Client: My target is a GIN domain-containing protein from Persicobacter: MKNIFLSLLVVLGLSACTETFDIKPEGAMESKTVPLENIDLNRLMLNHHIHLKIATGEQPNLRLTADKNILPYVLVHELENTLDIRLAQSANVSEAYEVQATLVLPKPLRYAQAYDYSSIEILSPFNADSLEVLLRKHANLSAEVHSKFLKATLDDYSKIKLAGHLNDLSLDLQSGAKADTTQLNIN

The starting minibinder is: MSKVYLRKRDPDTDEVIEAFITIDPDGNVDVRIRIGDDEYRFTVSAGASNTRSLFLDAILDLRLP

Here is the predicted structure of the unmutated complex.
């Protein structure tokens, strides 16, 4: 009896320290531009319902579009050459929603990660020596690649669609993950 | 020489399928497939126009429901 109550208090205490915010979409979409200063950004991490399109351009630029009530909970963090974009885990959204992101970078990605219903669409043909991709929890990536090597690790019903050309390919597909390589040439 | 590594885990059976594929400059394909402790190996001669693409699709579709 005493040990059960102590364990319940610890679990309840941890839960009580974690704040959540119930959010109802208003139906009004808003946009904001997030200043990016690092021209060497080449690593991307998305989590929790972020849908990102990326293109090549001379100046880094990130534009976010989401419901007025959701947009304040979209977190952007930049560390070294990594850009991290996510919807705060504390945001409990009551209805279907999408967070759209448009990213322009001057250098090609070397690493792309997407978790939890997030997606990455690389709009320009990708030209770099290598790309590493990690997708989990219903995340998606699509790209036309022209690289020497691509390594993709997919889990939890994530999906990747690849077109273009590679010399070498490594695909690791777990837990219902899928890859579409019908337009991919290996030579 | 091109190399393809494919690994797939079936979510229902937890069985792992691995494929180790090499493609020489003439287009000949060597395939080694490992399923658990079993290993299968075969080659496909150059000349098939879609050999590489068809082979990737076939391996990716193994054990799909």
């Amino acid at each position: 009896m005493k040990n059960i109550f102590l364990s319940l208090l610890v679990v309840l205490g941890l839960s009580a320290c974690t704040e959540t915010f119930d959010i109802k979409p208003e139906g009004a979409m808003e946009s904001k531009t997030v200043p990016l200063e690092n021209i060497d950004l080449n690593r991307l991490m998305l989590n929790h319902h972020i849908h990102l399109k990326i293109a090549t351009g001379e100046q880094p630029n990130l534009r976010l579009t989401a419901d007025k009530n959701i947009l304040p909970y979209v977190l952007v963090h930049e560390l070294e050459n990594t850009l991290d974009i996510r919807l705060a885990q504390s945001a409990n959204v009551s209805e279907a929603y999408e967070v759209q992101a448009t990213l322009v970078l001057p250098k090609p990605l070397r690493y792309a990660q997407a978790y939890d219903y997030s997606s990455i669409e690389i709009l320009s043909p990708f030209n770099a020596d290598s790309l590493e991709v990690l997708l989990r929890k219903h995340a998606n990536l699509s790209a036309e690649v022209h690289s020497k090597f691509l390594k993709a690790t997919l889990d939890d019903y994530s999906k990747i669609k690849l077109a273009g050309h590679l010399n070498d390919l490594s695909l690791d597909l777990q837990s219902g993950a899928k890859a579409d390589t019908t337009q991919l040439n290996i030579n | 020489m091109s190399k393809v590594y494919l690994r797939k885990r079936d979510p229902d059976t937890d069985e792992v399928i691995e494929a180790f594929i090499t493609i020489d400059p003439d287009g000949n394909v060597d395939v080694r497939i490992r399923i658990g402790d079993d290993e299968y190996r075969f080659t496909v001669s150059a000349g098939a126009s879609n050999t590489r693409s068809l082979f990737l699709d076939a391996i990716l579709d193994l054990r799909l429901p």

How does it sit?

Consultant: Its first strand pairs, backbone to backbone, with target Leu169, Leu171 and Leu173. Binder Val4, Leu6 and Lys8 rest against those leucines, while its helix covers target Ala179, Thr181, Thr182 and Ile186. Three-digit positions always belong to the target. All structures and outcomes here are computed, not measured.

Client: Each round builds on the best design so far, the reference. Weaker or stronger: the binder with Leu6→Gln and Asp57→Ser?

Consultant: Far weaker, by prediction. Leu6 touches target Leu171 and Asp57 touches Thr182 in the reference, but the variant has no reliable placement. Polar glutamine may suit a leucine neighbour poorly, though either mutation could be responsible.

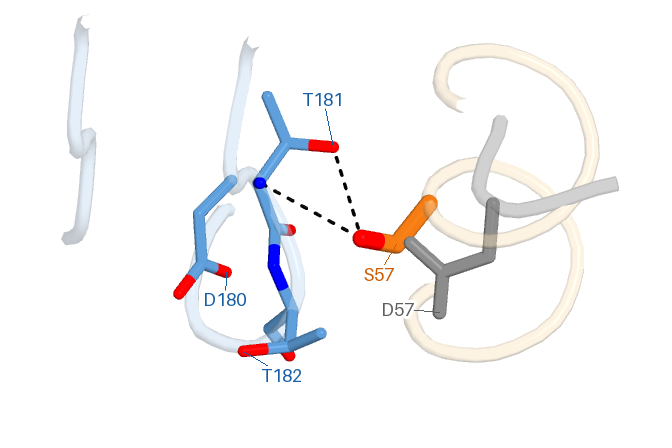
Asp57→Ser near target Thr181 and Thr182, with the old side chain gray, the new one orange and target residues blue. Only one of the repeated predictions is pictured each time, with dashes for its possible hydrogen bonds; some don't hold up in repeat predictions, and the text doesn't count them.

Client: Real talk, are Arg7→Tyr and Arg52→Lys bad news for binding?

Consultant: Yes, predicted binding suffers badly. Arg7 lies against target Asp172, and Arg52 hydrogen-bonds to the Ile186 backbone. Removing a positive charge beside aspartate may hurt, but the variant's position is too uncertain to tell.

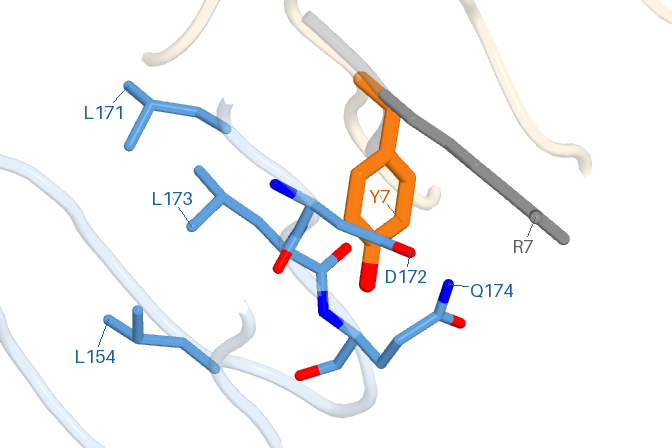
Arg7→Tyr, overlaid on the earlier pose, near target Leu171, Asp172 and Gln174.

Client: Can Arg7→Leu with Leu56→Ile be regarded as beneficial?

Consultant: No, it is predicted to be highly detrimental, and no dependable arrangement emerges. Target Asp172 again loses its positive neighbour, and isoleucine, branched near the backbone, may fit poorly where the helix meets Ile186.

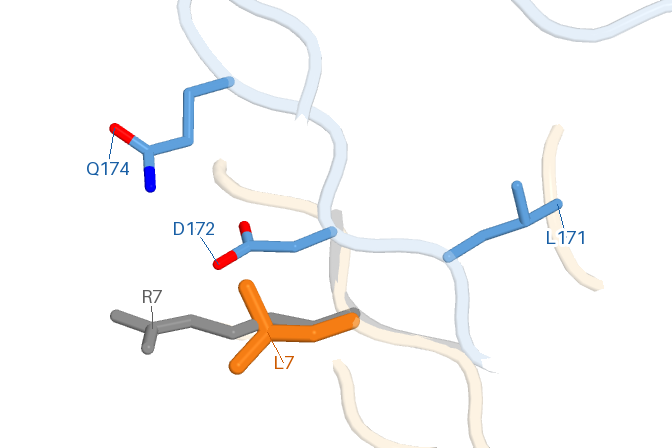
Arg7→Leu beside target Leu171, Asp172 and Gln174.

Client: Briefly: Tyr5→Arg plus Arg9→Leu, and binding?

Consultant: They impair it in the model, leaving the placement unclear. In the reference, Tyr5 rests on target Ser170 and Arg9 hydrogen-bonds to Gln174. Leucine's side chain cannot make that bond, which may contribute.

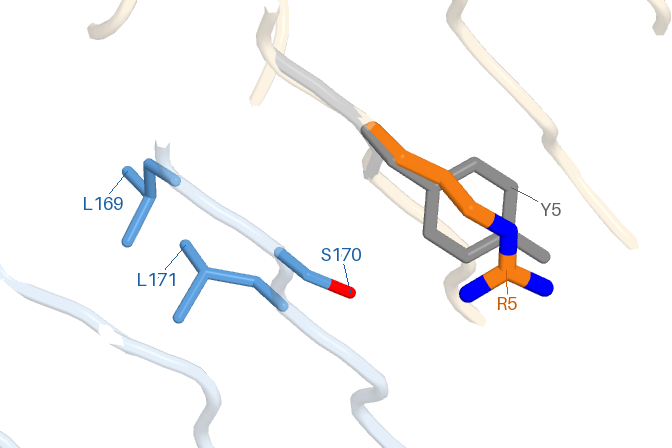
Tyr5→Arg beside target Leu169, Ser170 and Leu171.

Client: Which direction does binding move with Arg9→Trp and Arg52→Val?

Consultant: Nowhere much; the prediction stays about flat. Trp9 keeps the backbone pairing with target Leu173 and lies against Gln174 and Ser175, without arginine's bond to Gln174. Val52 trades a hydrogen bond for packing on Ile186. Added packing may offset the lost bonds. The starting design remains the reference.

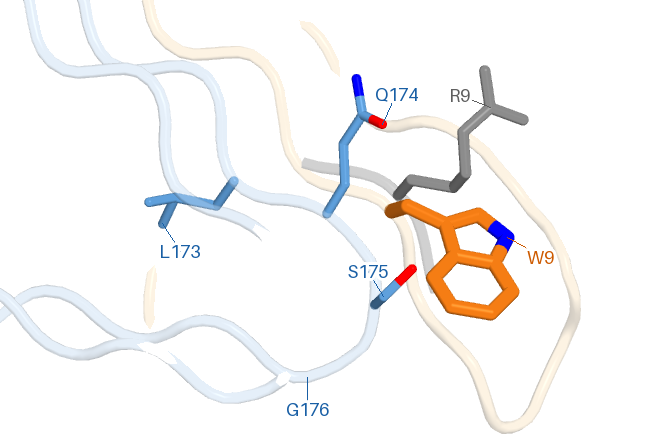
Arg9→Trp beside target Leu173, Gln174 and Ser175.

Client: Weaker or stronger with Leu6→Phe and Arg7→Trp?

Consultant: Much weaker, as modelled, with no trustworthy fit. The aromatic rings may crowd the strand where Leu6 meets target Leu171 and Arg7 meets Asp172, and the positive charge goes too.

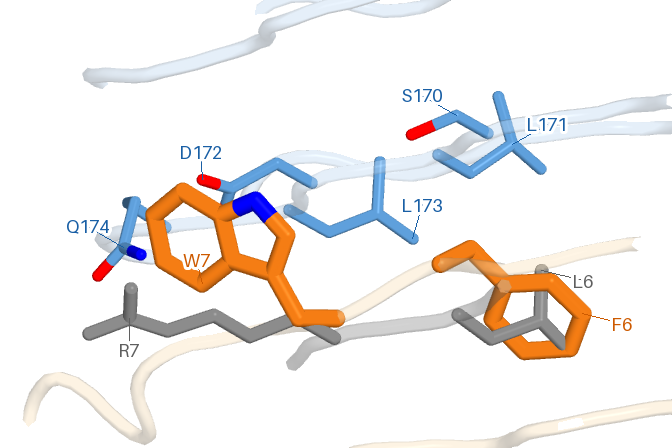
Leu6→Phe and Arg7→Trp, overlaid on the earlier pose, along target Ser170 to Gln174.

Client: Are Arg9→Glu and Arg52→Ser bad news?

Consultant: No, good news: predicted binding rises, and both enter the reference. Glu9 hydrogen-bonds to the target's Ser175 backbone in place of Gln174, while Ser52 preserves the bond to the Ile186 backbone. Binder Leu6 gains contact with Leu173 and Leu56 with Thr181, though Ile23 leaves Ile186. Shorter polar side chains may let the binder settle more snugly.

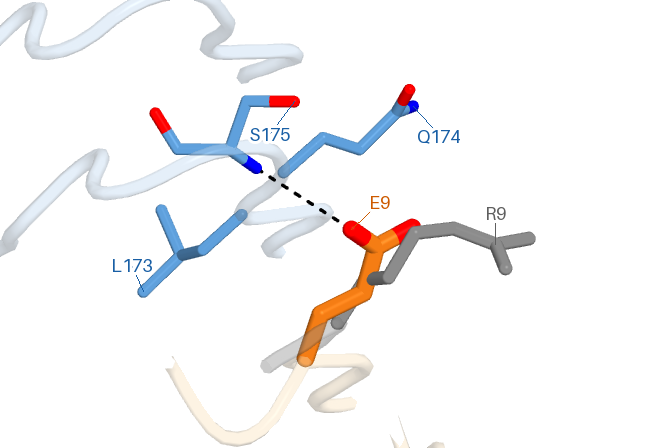
Arg9→Glu beside target Leu173, Gln174 and Ser175.

Client: Can Lys3→Arg with Asp57→Asn be considered beneficial?

Consultant: Yes, the model finds it beneficial, and both carry forward. Arg3 adds backbone pairing with target Asn167. Asn57 keeps the hydrogen bond that Asp57 now makes to Thr181, but loses touch with Thr182. Elsewhere, binder Ser49 gains a bond to Asn187, while Glu9's pairing with Leu173 is among the losses. These mixed changes single out neither mutation.

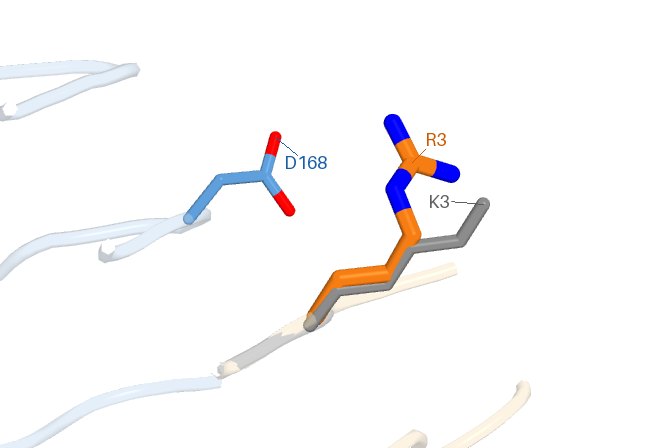
Lys3→Arg beside target Asp168.

Client: In brief, what do Tyr5→Arg and Leu6→Val do to binding?

Consultant: Essentially nothing, by prediction, so the reference stands. Arg5 keeps the pairing with target Leu169 and Leu171, which needs only backbone atoms. Val6 still touches Leu171 but no longer Leu173, so a smaller aliphatic residue seems tolerable.

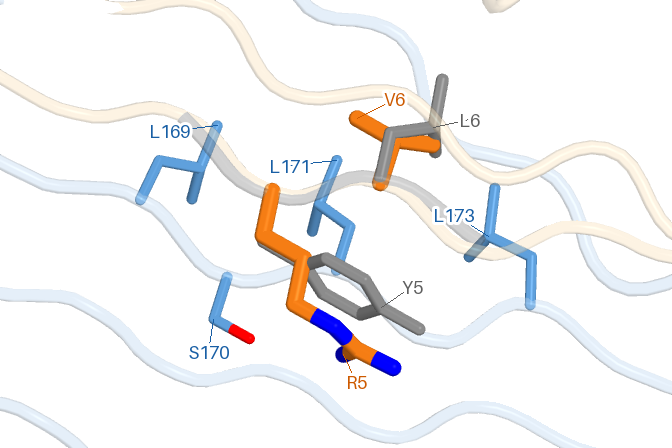
Tyr5→Arg and Leu6→Val beside target Leu169, Leu171 and Leu173.

Client: Which way does binding go with Tyr5→Phe and Asn50→Ala?

Consultant: Downward, in the model. Phe5 retains the backbone pairing, and binder position 50 has no lasting target contact before or after. The contacts don't explain this drop.

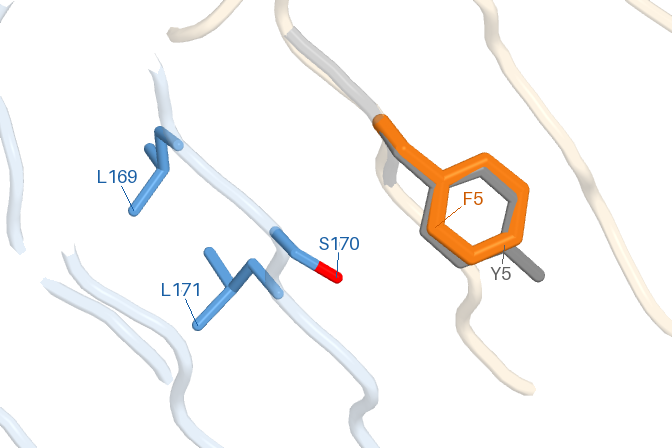
Tyr5→Phe beside target Leu169, Ser170 and Leu171.

Client: Weaker or stronger: Lys8→Thr with Leu60→Arg?

Consultant: Expected to be far weaker, with no settled binding mode. In the reference, Lys8 lies on target Leu173 and Leu60 on Thr181. Threonine may lack lysine's reach, and arginine may bring charge into a largely nonpolar patch.

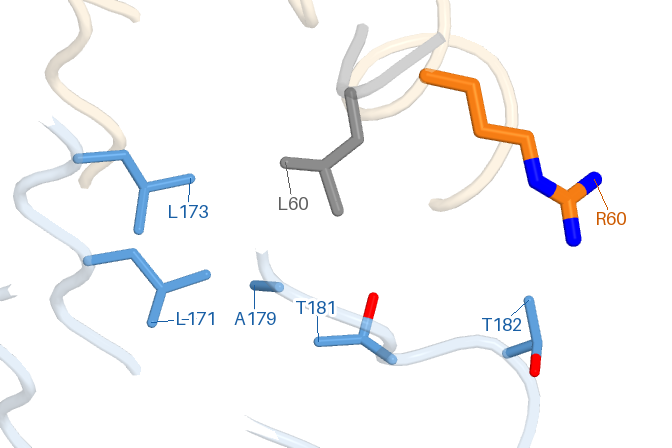
Leu60→Arg near target Leu173, Ala179 and Thr181.

Client: Frankly, are Leu6→Arg and Leu56→Met bad news?

Consultant: Yes, computed binding suffers heavily, and the binder cannot be placed reliably. Leu6 sits against target Leu171 and Leu173, where burying a charge is probably costly. Methionine could also disturb the contact Leu56 makes with Thr181.

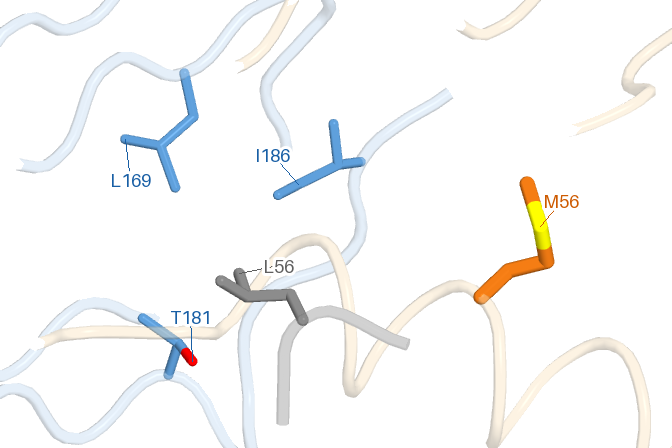
Leu56→Met, overlaid on the earlier pose, near target Leu169, Thr181 and Ile186.

Client: Would you call Ser2→Ala with Glu9→Trp beneficial?

Consultant: No, strongly detrimental in the prediction. Ala2 touches target Ile186 and Asn187 but loses serine's bond to the Asn167 backbone. Trp9 pairs with Leu173 but gives up glutamate's contacts with Gln174 and Ser175. Tryptophan appears tolerable earlier in place of arginine, so the lost polar bonds may matter more than its bulk.

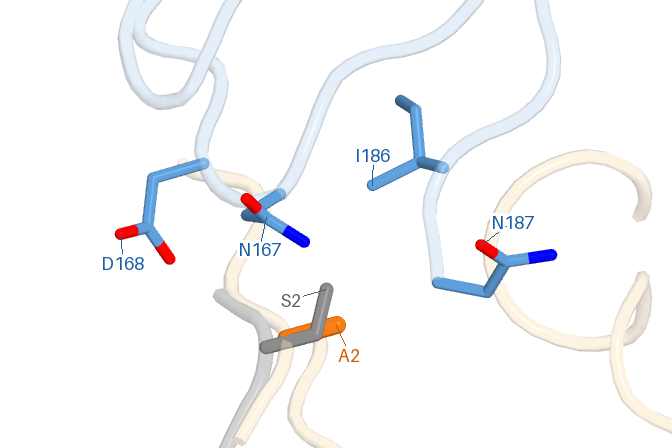
Ser2→Ala near target Asn167, Ile186 and Asn187.

Client: Briefly: Glu9→Val plus Asn57→Met?

Consultant: They sharply impair modelled binding. Val9 pairs with target Leu173 but loses Gln174 and Ser175. Met57 spreads over Asp180, Thr181 and Thr182 without asparagine's hydrogen bond. Here, extra packing apparently cannot replace the polar contacts.

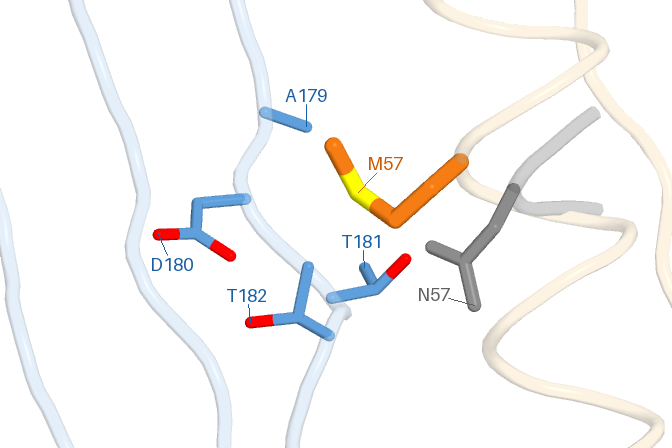
Asn57→Met beside target Asp180, Thr181 and Thr182.

Client: Where does binding move with Val4→Ile and Leu6→Trp?

Consultant: Steeply downward, by prediction, with no credible docked position. Val4 touches target Ile186 in the reference, and isoleucine adds just one carbon. Tryptophan crowding Leu171 and Leu173 seems the likelier problem.

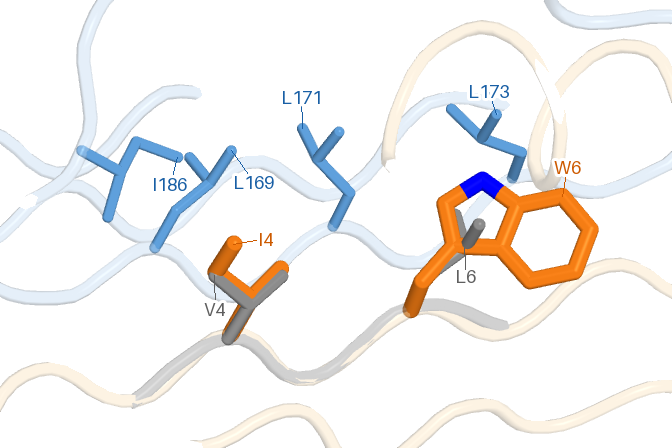
Val4→Ile and Leu6→Trp near target Leu171, Leu173 and Ile186.

Client: Weaker or stronger with Val4→Ile and Pro11→Glu?

Consultant: Stronger, as predicted, and both join the reference. Ile4 keeps valine's contact with target Ile186. In the binder's loop, where proline has no stable partner, Glu11 forms a salt bridge with Lys178. That charge pair plausibly helps, though its effect is not isolated. The result also points to Trp6 as the previous round's trouble.

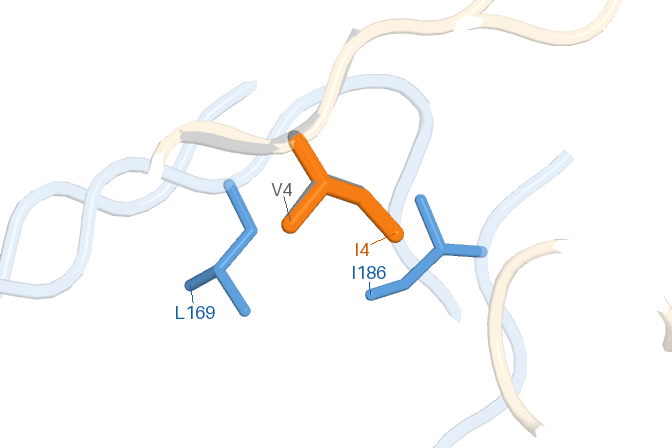
Val4→Ile beside target Leu169 and Ile186.

Client: Which design is best overall?

Consultant: This one, with a confidently modelled interface and far better predicted binding than the start. It carries Lys3→Arg, Val4→Ile, Arg9→Glu, Pro11→Glu, Arg52→Ser and Asp57→Asn: MSRIYLRKEDEDTDEVIEAFITIDPDGNVDVRIRIGDDEYRFTVSAGASNTSSLFLNAILDLRLP

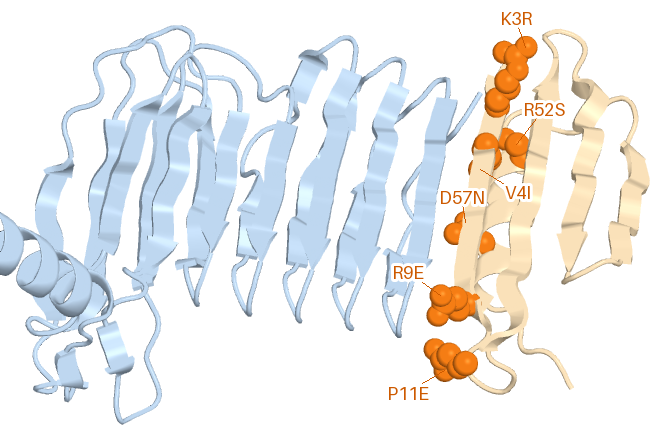
The final complex, with the target pale blue, the binder pale orange and side chains that differ from the start as orange spheres.

Client: So what does this target want from a binder?

Consultant: The predictions favor a strand paired along target Asn167 to Leu173, with aliphatic side chains at binder position 4, against Ile186, and position 6, against Leu171 and Leu173. They favor keeping Arg7, which ends up salt-bridged to Asp172, and the long Lys8 over Leu173. Glutamate suits position 9, by the Ser175 backbone, and position 11, opposite Lys178. Small hydrogen-bonding residues suit 2, 52 and 57, with leucines at 56 and 60 against Thr181.

Since the mutations come in pairs, these preferences are inferences. The predictions argue most consistently against polar, charged or aromatic residues at 6, and against trading Arg7 or Glu9 for a hydrophobic side chain.